The target is a DNA-binding protein from Burkholderiales, possibly a single domain of it. Its site includes a set of strands, the helices beside them and the connecting loops.

Target sequence: MKQEDQENWPLSVRETIEKIADALGETPATWQQRLTNWRREGRDAPLRHHQEEGKRPFYLTSEVSHFIRWRLATRAAVVGKAPQLASVKAVATAQGIVLDWASSAASGRIRLGLKDASTLGAQLLTLATKFEGQVQDE

The starting design is a minibinder of 79 residues: SEEDEEEGLEFIIELTIEVIVNTLPGMNILEEIALKYRANGITVSDEFAETTELEVEFTEEGRRIKEENLRVYEEMRAQ

The predicted pose of the binder on its target:
């Protein structure tokens, strides 16, 4: 009953972040940044905000609920398994680091600037251990 | 070790590919990559999207995935 009474109720930005993050199993920090980016970029964002001049932005419960349903439907409609990675190569350059890859869905190149290249290099062993599992027993 | 570093690179690129194939109209792909990295414990600078260059070439399978995601997006948006 109370949820029906709140169907078109205004939500603060914080309430919207928590609702979406909880519903999608993602972190509030990710959604805080994403919604901030979308408000800055304007009307074509997947979830629009509402704002009176000189006041804080807000969202409508019905639009947030529709967005959550759309986001979940989009994830369910992805066909097949995650793309299979075939190769990765890293090359240091004067401008940063270049990563070249090939996979079943896309091949590409990402060139990181020097600051991000340095930070990434420092994290590689931590990322391998934490996210890929341990392989040194072989 | 070199194997551990290679696995770390593979993890990072797997995250990148996930973003690339799932990015929809209205999204900035480099900002989405930065968000994905941060959500997975990777530190990226505030200027990542401005200092990073990305080139992508989709396979037939990749184009099919992107086209299906766009189709679902357009159907939901029309509601």
């Amino acid at each position: 009953m109370k949820q029906e009474d709140q169907e078109n109720w205004p939500l603060s930005v914080r309430e919207t972040i928590e609702k979406i993050a909880d519903a999608l199993g993602e972190t509030p920090a990710t959604w805080q940044q994403r919604l901030t980016n979308w408000r800055r970029e304007g009307r074509d964002a997947p979830l629009r905000h509402h704002q009176e001049e000189g006041k804080r932005p807000f969202y409508l419960t019905s639009e947030v609920s529709h967005f959550i349903r759309w986001r979940l439907a989009t994830r369910a409609a992805v066909v097949g398994k995650a793309p299979q990675l075939a190769s990765v190569k890293a090359v240091a350059t004067a401008q940063g680091i270049v990563l070249d890859w090939a996979s079943s869905a896309a091949s590409g190149r990402i060139r990181l600037g020097l600051k991000d290249a340095s930070t990434l290099g420092a994290q590689l062993l931590t990322l391998a251990t934490k996210f890929e599992g341990q392989v040194q027993d072989e | 070790s070199e194997e551990d570093e290679e696995e770390g690179l593979e993890f990072i690129i797997e995250l990148t590919i996930e973003v690339i194939v799932n990015t929809l109209p209205g999204m900035n792909i480099l900002e989405e990559i930065a968000l994905k990295y941060r959500a997975n414990g990777i530190t990226v600078s505030d200027e990542f999207a401005e200092t990073t260059e990305l080139e992508v070439e989709f396979t037939e399978e990749g184009r099919r995935i992107k086209e299906e995601n766009l189709r679902v997006y357009e159907e939901m948006r029309a509601q």

All structures here are computed, so every effect on binding is a prediction rather than a measurement.

At the outset, the binder's first helix lies against target Leu85, Trp101, Leu120 and Leu124, and its strand pairs with the target strand running from Ser107 to Arg111. Its second helix meets target Arg34, and its third meets target Trp70. Each round introduces mutations into the incumbent, the best binder so far.

Round 1 combines Glu5Leu and Thr16Ile, and predicted binding is essentially unchanged. Both mutations put hydrocarbon in place of a polar group on the first helix. Where Glu5 only grazed target Leu125, the leucine rests on target Leu124, and where Thr16 grazed target Trp101, the isoleucine packs against both that ring and target Ile110. Binder Ile20 loses its own contact with the ring, however, which may offset the gains. Neither mutation is kept.

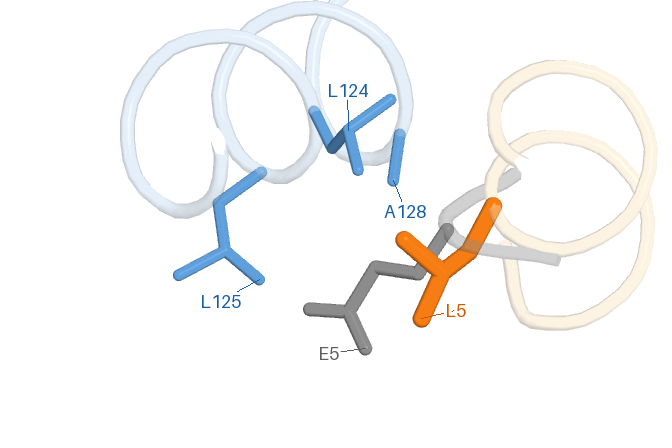
Glu5Leu is shown with the old side chain in gray, the new one in orange, and target Leu124, Leu125 and Ala128 in blue. These views use one predicted model apiece and draw its polar contacts as dashes; the text follows the consensus of the predictions, so the two can differ.

Round 2 introduces Glu7Arg, Tyr37His, Asn40Arg and Tyr73Ile, and the variant underperforms badly in silico. It cannot be placed reliably on the target, so only the old contacts offer clues. Binder Glu7, Tyr37 and Asn40 have little or no contact, whereas Tyr73, in the third helix, lies against target Trp70. Losing that aromatic pairing is a plausible cause, though the mutations are not tested separately. The incumbent stays.

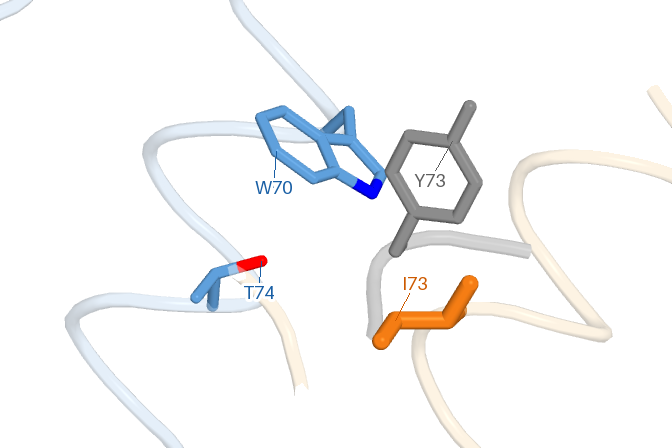
Tyr73Ile is shown with target Trp70 and Thr74.

In round 3, Thr43Ser and Thr59Trp come out far behind in the prediction and are dropped. No dependable complex emerges. In the incumbent, Thr43 touches target Thr119 and bonds to target Gln123 through its backbone, as serine could too. Binder Thr59, just past the strand, fits against target Ser104 and Ala105 and hydrogen-bonds to their backbone. Tryptophan lacks the hydroxyl and is probably too large for so close an approach.

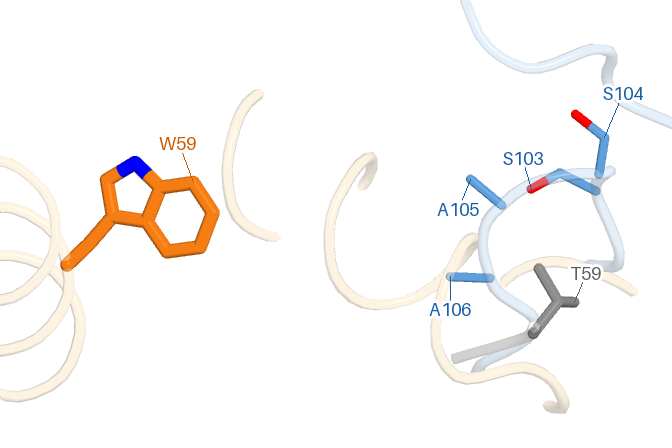
Thr59Trp is overlaid on the incumbent's pose beside target Ser103 through Ala106.

Round 4 brings Leu24Asp, Asn28Gln, Glu57Phe and Glu61Arg, which are predicted to impair binding severely. The variant has no well-defined position and is discarded. Binder Asn28 and Glu61 are peripheral, and Glu57 pairs with target Ser107 through the backbone. The binder's loop residue Leu24, by contrast, leans on target Trp70. An aspartate there would have to shed water to sit against a largely nonpolar ring, which may contribute to the loss.

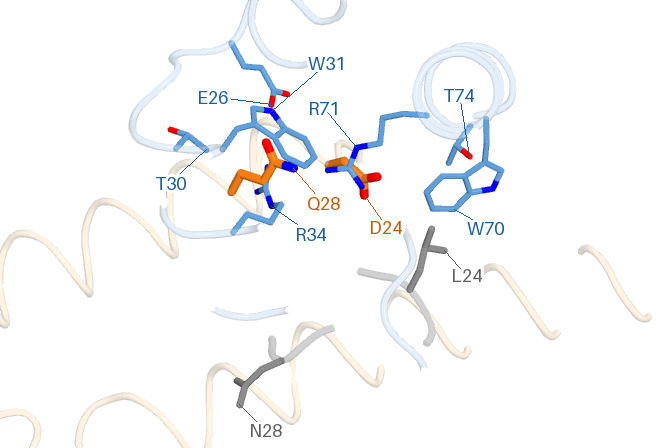
Leu24Asp and Asn28Gln are overlaid on the incumbent's pose, with target residues including Arg34, Trp70 and Arg71.

Round 5 tests Glu32Arg, Leu35Val, Leu54Arg and Glu68Asp, and the set falls far behind in the prediction. Its placement is uncertain, but the incumbent, which stays, suggests several liabilities. In the second helix, Glu32 forms a salt bridge with target Arg34, which an arginine would repel, and Leu35 covers target Gln33 and Arg34, which a shorter valine may not reach. On the strand, Leu54Arg puts a charge where leucine met target Trp101. Binder Glu68 hardly meets the target.

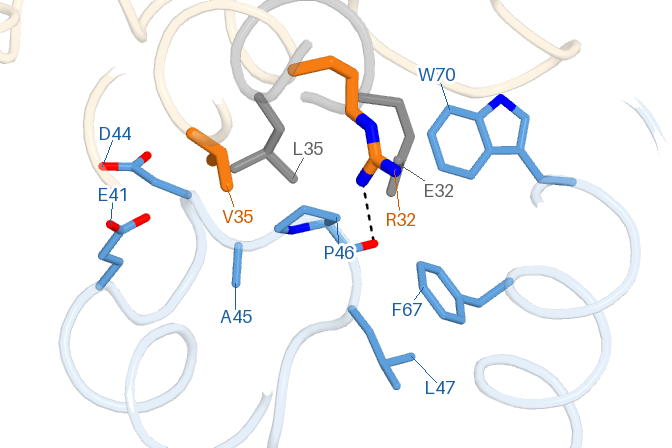
Leu35Val and Glu32Arg are shown with target residues including Glu41, Asp44, Pro46 and Trp70.

With Glu57Leu and Thr59Phe, round 6 underperforms by a wide margin in silico. It yields no trustworthy complex and is not carried forward. Leucine could in principle keep the backbone bond from binder position 57 to target Ser107. Suspicion falls more on position 59, where, as in round 3, a bulky ring replaces a small hydrogen-bonding side chain beside target Ser104 and Ala105.

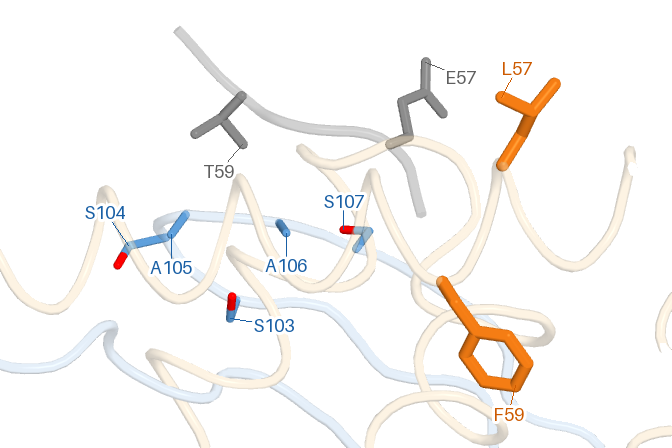
Thr59Phe and Glu57Leu are overlaid on the incumbent's pose beside target Ser103 through Ser107.

Round 7 pairs Glu10Leu with Thr43Asn and comes out about level in the prediction. On the first helix, Leu10 keeps the glutamate's contact with target Leu85 and adds target Val88. Binder Asn43 gives up the packing on target Thr119 but retains the backbone bond to target Gln123. Threonine thus seems dispensable here, which points further toward Thr59Trp as the trouble in round 3. The incumbent is unchanged.

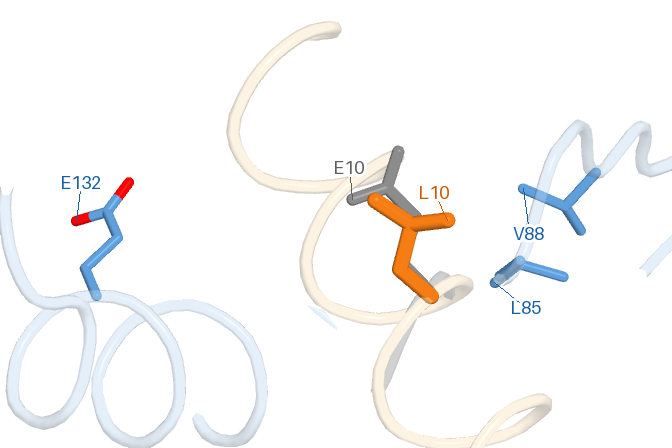
Glu10Leu is shown with target Leu85, Val88 and Glu132.

Round 8 makes Glu32Arg, Glu57Lys, Glu61Leu and Glu68Asp, a combination predicted to impair binding greatly. It is set aside, with no clear binding arrangement to inspect. Of the side chains replaced, only Glu32 has a substantial contact, its salt bridge to target Arg34. Charge reversal there would account for both this round and round 5, although the two also share Glu68Asp.

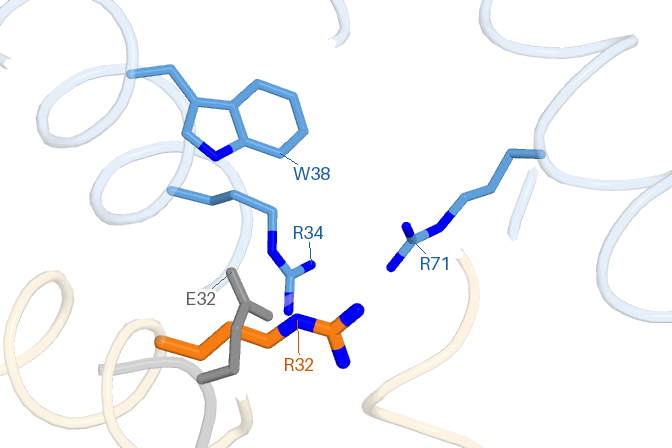
Glu32Arg is overlaid on the incumbent's pose with target Arg34, Trp38 and Arg71.

Round 9 introduces Glu5Leu, Val21Phe, Thr51Ser and Glu53Gly, and the variant outperforms the incumbent in silico. Near the end of the first helix, Val21 scarcely reached the target, whereas the larger phenylalanine packs against target Val78, Ala105 and Ala106. Binder Leu5 again meets target Leu124, and loop position 51 remains marginal. On the strand, Gly53 forfeits the glutamate's packing and salt bridge with target Arg111 but preserves the backbone pairing. Elsewhere, binder Glu31 exchanges an unfavorable closeness to target Glu41 for a salt bridge with target Arg43.

Since Glu5Leu brought no net gain in round 1, the phenylalanine is an attractive explanation, but no variant isolates it. All four mutations pass into the new incumbent.

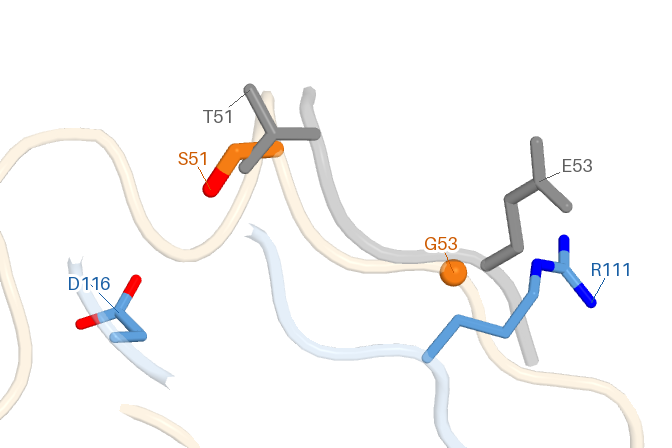
Glu53Gly and Thr51Ser are shown with target Arg111 and Asp116.

In round 10, Ser1Ala, Glu55Lys, Gly62Asp and Gln79Asp leave the design far behind in the prediction, and none is kept. The incumbent's Glu55 pairs with the backbone of target Arg109 and forms a salt bridge with target Arg111, while the other three positions only brush the target. In the variant, the binder shifts, none of the four holds a steady contact, and the bridge from binder Glu31 to target Arg43 breaks. Repulsion between lysine and the target strand's arginines is a reasonable inference.

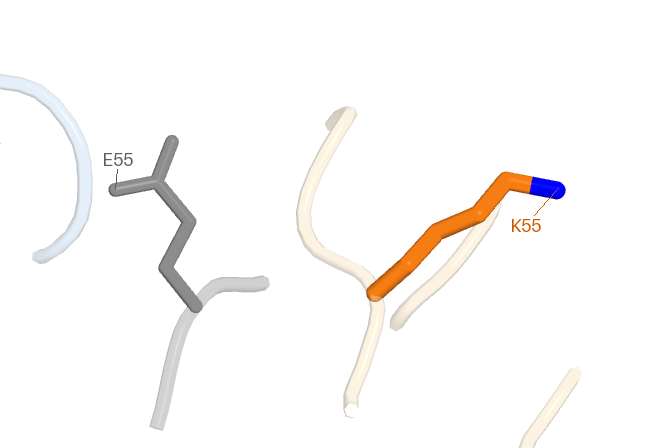
Glu55Lys is shown with the incumbent overlaid on the variant's pose and no target residue near enough to draw.

Round 11 combines Leu5Ile, Glu10Gln, Leu54Met and Glu55Arg, and it underperforms heavily in silico. The complex is too uncertain to interpret, and the incumbent stands. The first two mutations may disturb packing on target Leu124 and Leu85, while binder Leu54 by now makes only glancing contact. Glu55Arg echoes round 10 by placing a positive charge opposite target Arg111.

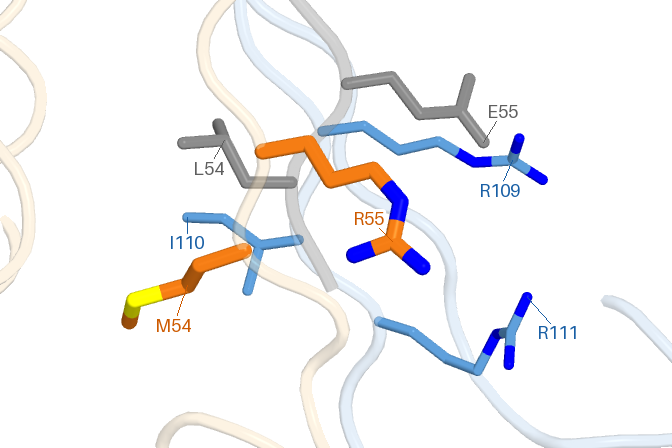
Glu55Arg and Leu54Met are shown with target Arg109, Ile110 and Arg111.

Leu24Ile and Glu57Lys, in round 12, are predicted to impair binding sharply and are rejected. No reliable placement is found. Isoleucine branches nearer the backbone than leucine and might fit target Trp70 less well, while lysine should still be able to pair with target Ser107. The contacts do not explain so large a loss.

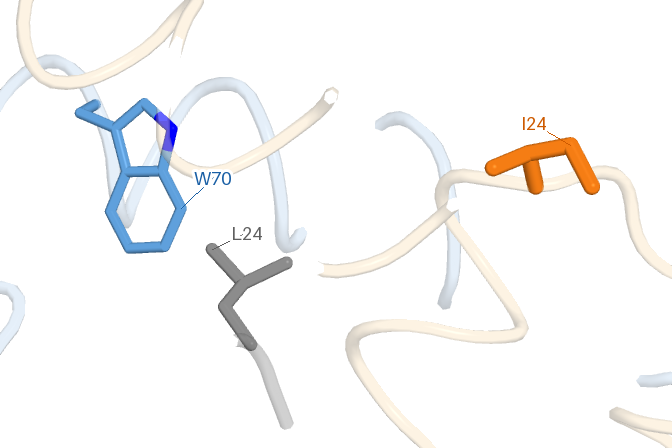
Leu24Ile is overlaid on the incumbent's pose beside target Trp70.

Round 13 tries Asp4Glu, Leu5Ser, Asn28Ser and Tyr37Arg, which together come out far behind in the prediction. The variant lacks a settled position, and the incumbent remains. Serine removes the hydrophobic contact with target Leu124, but the starting design manages with a polar residue at position 5. The other three binder residues only skim the target, so the cause is unclear and might lie in the binder's own fold.

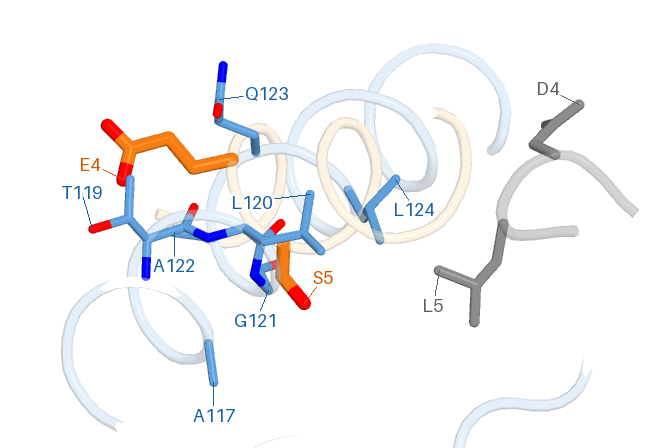
Asp4Glu and Leu5Ser are overlaid on the incumbent's pose, with target residues including Leu120, Gln123 and Leu124.

Round 14 makes Leu24Met and Met27Glu, and the pair is predicted to improve binding. Both lie in the loop after the first helix. The longer, flexible Met24 keeps the leucine's contact with target Trp70 and also reaches target Arg71. Binder Glu27 packs against target Trp38 and Pro46, as methionine did, and adds a salt bridge to that same arginine. Glutamate seems to suit this spot because its methylene groups supply packing while its tip supplies a complementary charge. Nearby, binder Tyr73 now packs on target Thr74 and bonds to target Trp70 through its backbone. The two mutations share the credit, and both enter the incumbent.

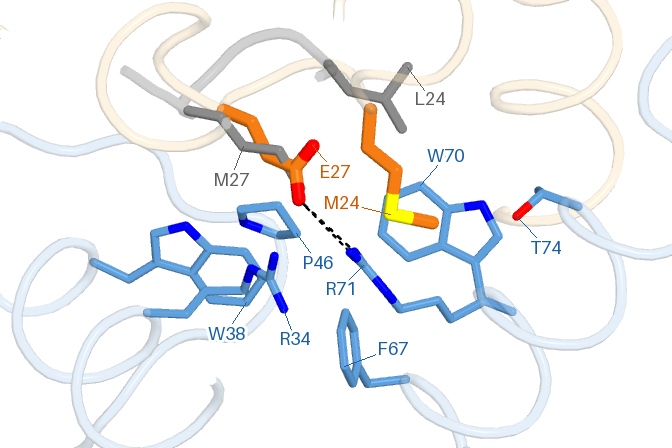
Met27Glu and Leu24Met are shown with target residues including Trp38, Pro46, Trp70 and Arg71.

In round 15, the variant carrying Glu57Asp and Arg77Gln underperforms severely in silico. It gives no credible complex and is dropped. In the incumbent's third helix, Arg77 lies along target Trp70 and makes a backbone hydrogen bond to target His66. Glutamine would offer the ring less surface and no positive charge. Aspartate is also a poor strand former and could weaken the pairing with target Ser107, so either mutation may be responsible.

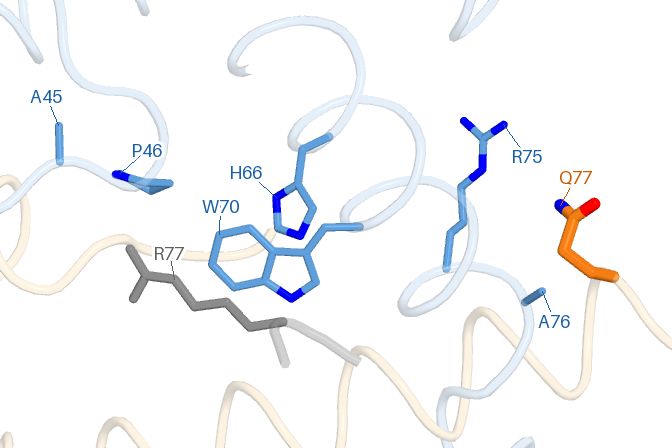
Arg77Gln is overlaid on the incumbent's pose, with target residues including Pro46, His66 and Trp70.

Round 16 introduces Glu14Gln, Arg38Lys, Glu57Arg and Glu68Arg, and it roughly matches the incumbent in silico without replacing it. Binder Gln14 trades packing on target Leu85 for a hydrogen bond to the backbone of target Pro83. Binder Arg68 gains one to the backbone of target Ala77, and position 38 loses a faint contact with target Gln33. Binder Arg57 keeps the backbone pairing with target Ser107, so positive charge at this position is unlikely by itself to explain rounds 8 and 12.

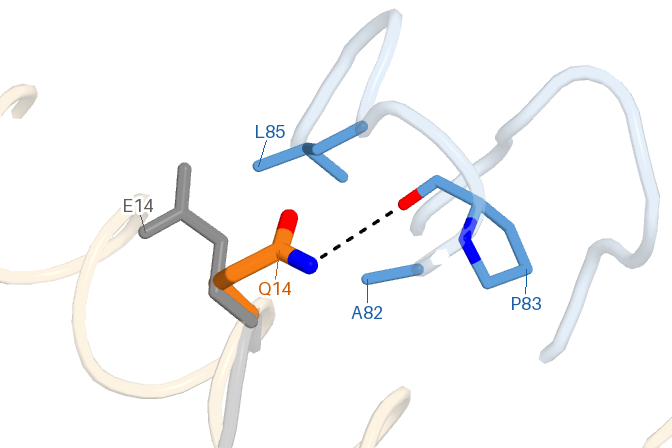
Glu14Gln is shown with target Ala82, Pro83 and Leu85.

Round 17 pairs Glu31Thr with Glu32Trp and lands far behind in the prediction. In the incumbent's second helix, Glu31 rests on target Asn37 and bridges to target Arg40 and Arg43, while Glu32 bridges to target Arg34. The threonine makes no lasting contact, and the tryptophan settles on target Trp70 instead. The binder shifts, and its Glu27 loses the bridge to target Arg71. The acidic pair probably helps hold this helix against the arginine-rich surface, and neither mutation is kept.

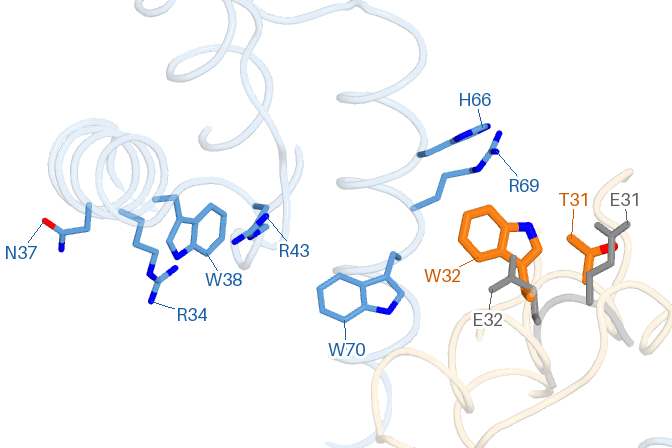
Glu32Trp and Glu31Thr are shown with target residues including Arg34, Asn37, Arg43 and Trp70.

The best design overall is the incumbent from round 14, which comes out far ahead of the start in the prediction. It carries Glu5Leu, Val21Phe, Leu24Met, Met27Glu, Thr51Ser and Glu53Gly.

Final sequence: SEEDLEEGLEFIIELTIEVIFNTMPGENILEEIALKYRANGITVSDEFAESTGLEVEFTEEGRRIKEENLRVYEEMRAQ

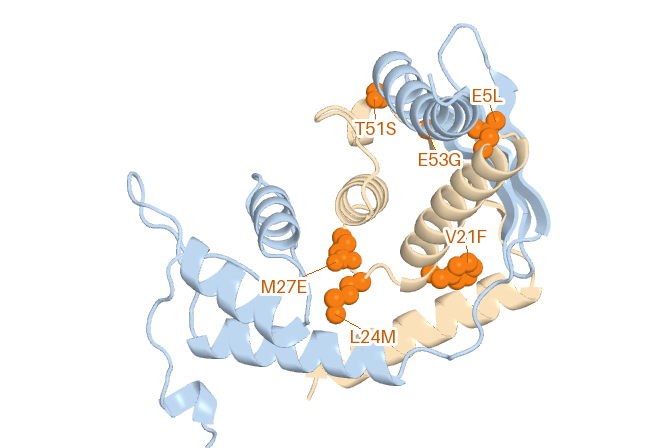
The whole final complex is shown with the target in pale blue, the binder in pale orange and the side chains that differ from the start as orange spheres.

For this target, the predictions favor a hydrophobic face on the binder's first helix. Leu5, Leu9, Ile12, Ile13, Ile17 and Ile20 cover the surface around target Leu85, Trp101, Leu120 and Leu124, and binder Phe21 extends the packing to target Ala105 and Ala106. Variants with further hydrocarbon at binder positions 10 or 16 show no net gain. Around target Trp70, the favored binder side chains are long ones that can lie against the ring, such as Met24 and Arg77.

The predictions also favor acids facing the target's arginines: binder Glu27 with target Arg71, Glu31 with target Arg40 and Arg43, Glu32 with target Arg34, and Glu55 with target Arg111. Backbone pairing runs through binder positions 53, 55 and 57 and ends at a small, hydrogen-bonding Thr59. Because the mutations come in groups, the cautions remain inferences, but they argue against positive charge at binder positions 32 and 55, removal of the acidic pair at 31 and 32, aromatic bulk at 59, and smaller or acidic side chains against target Trp70.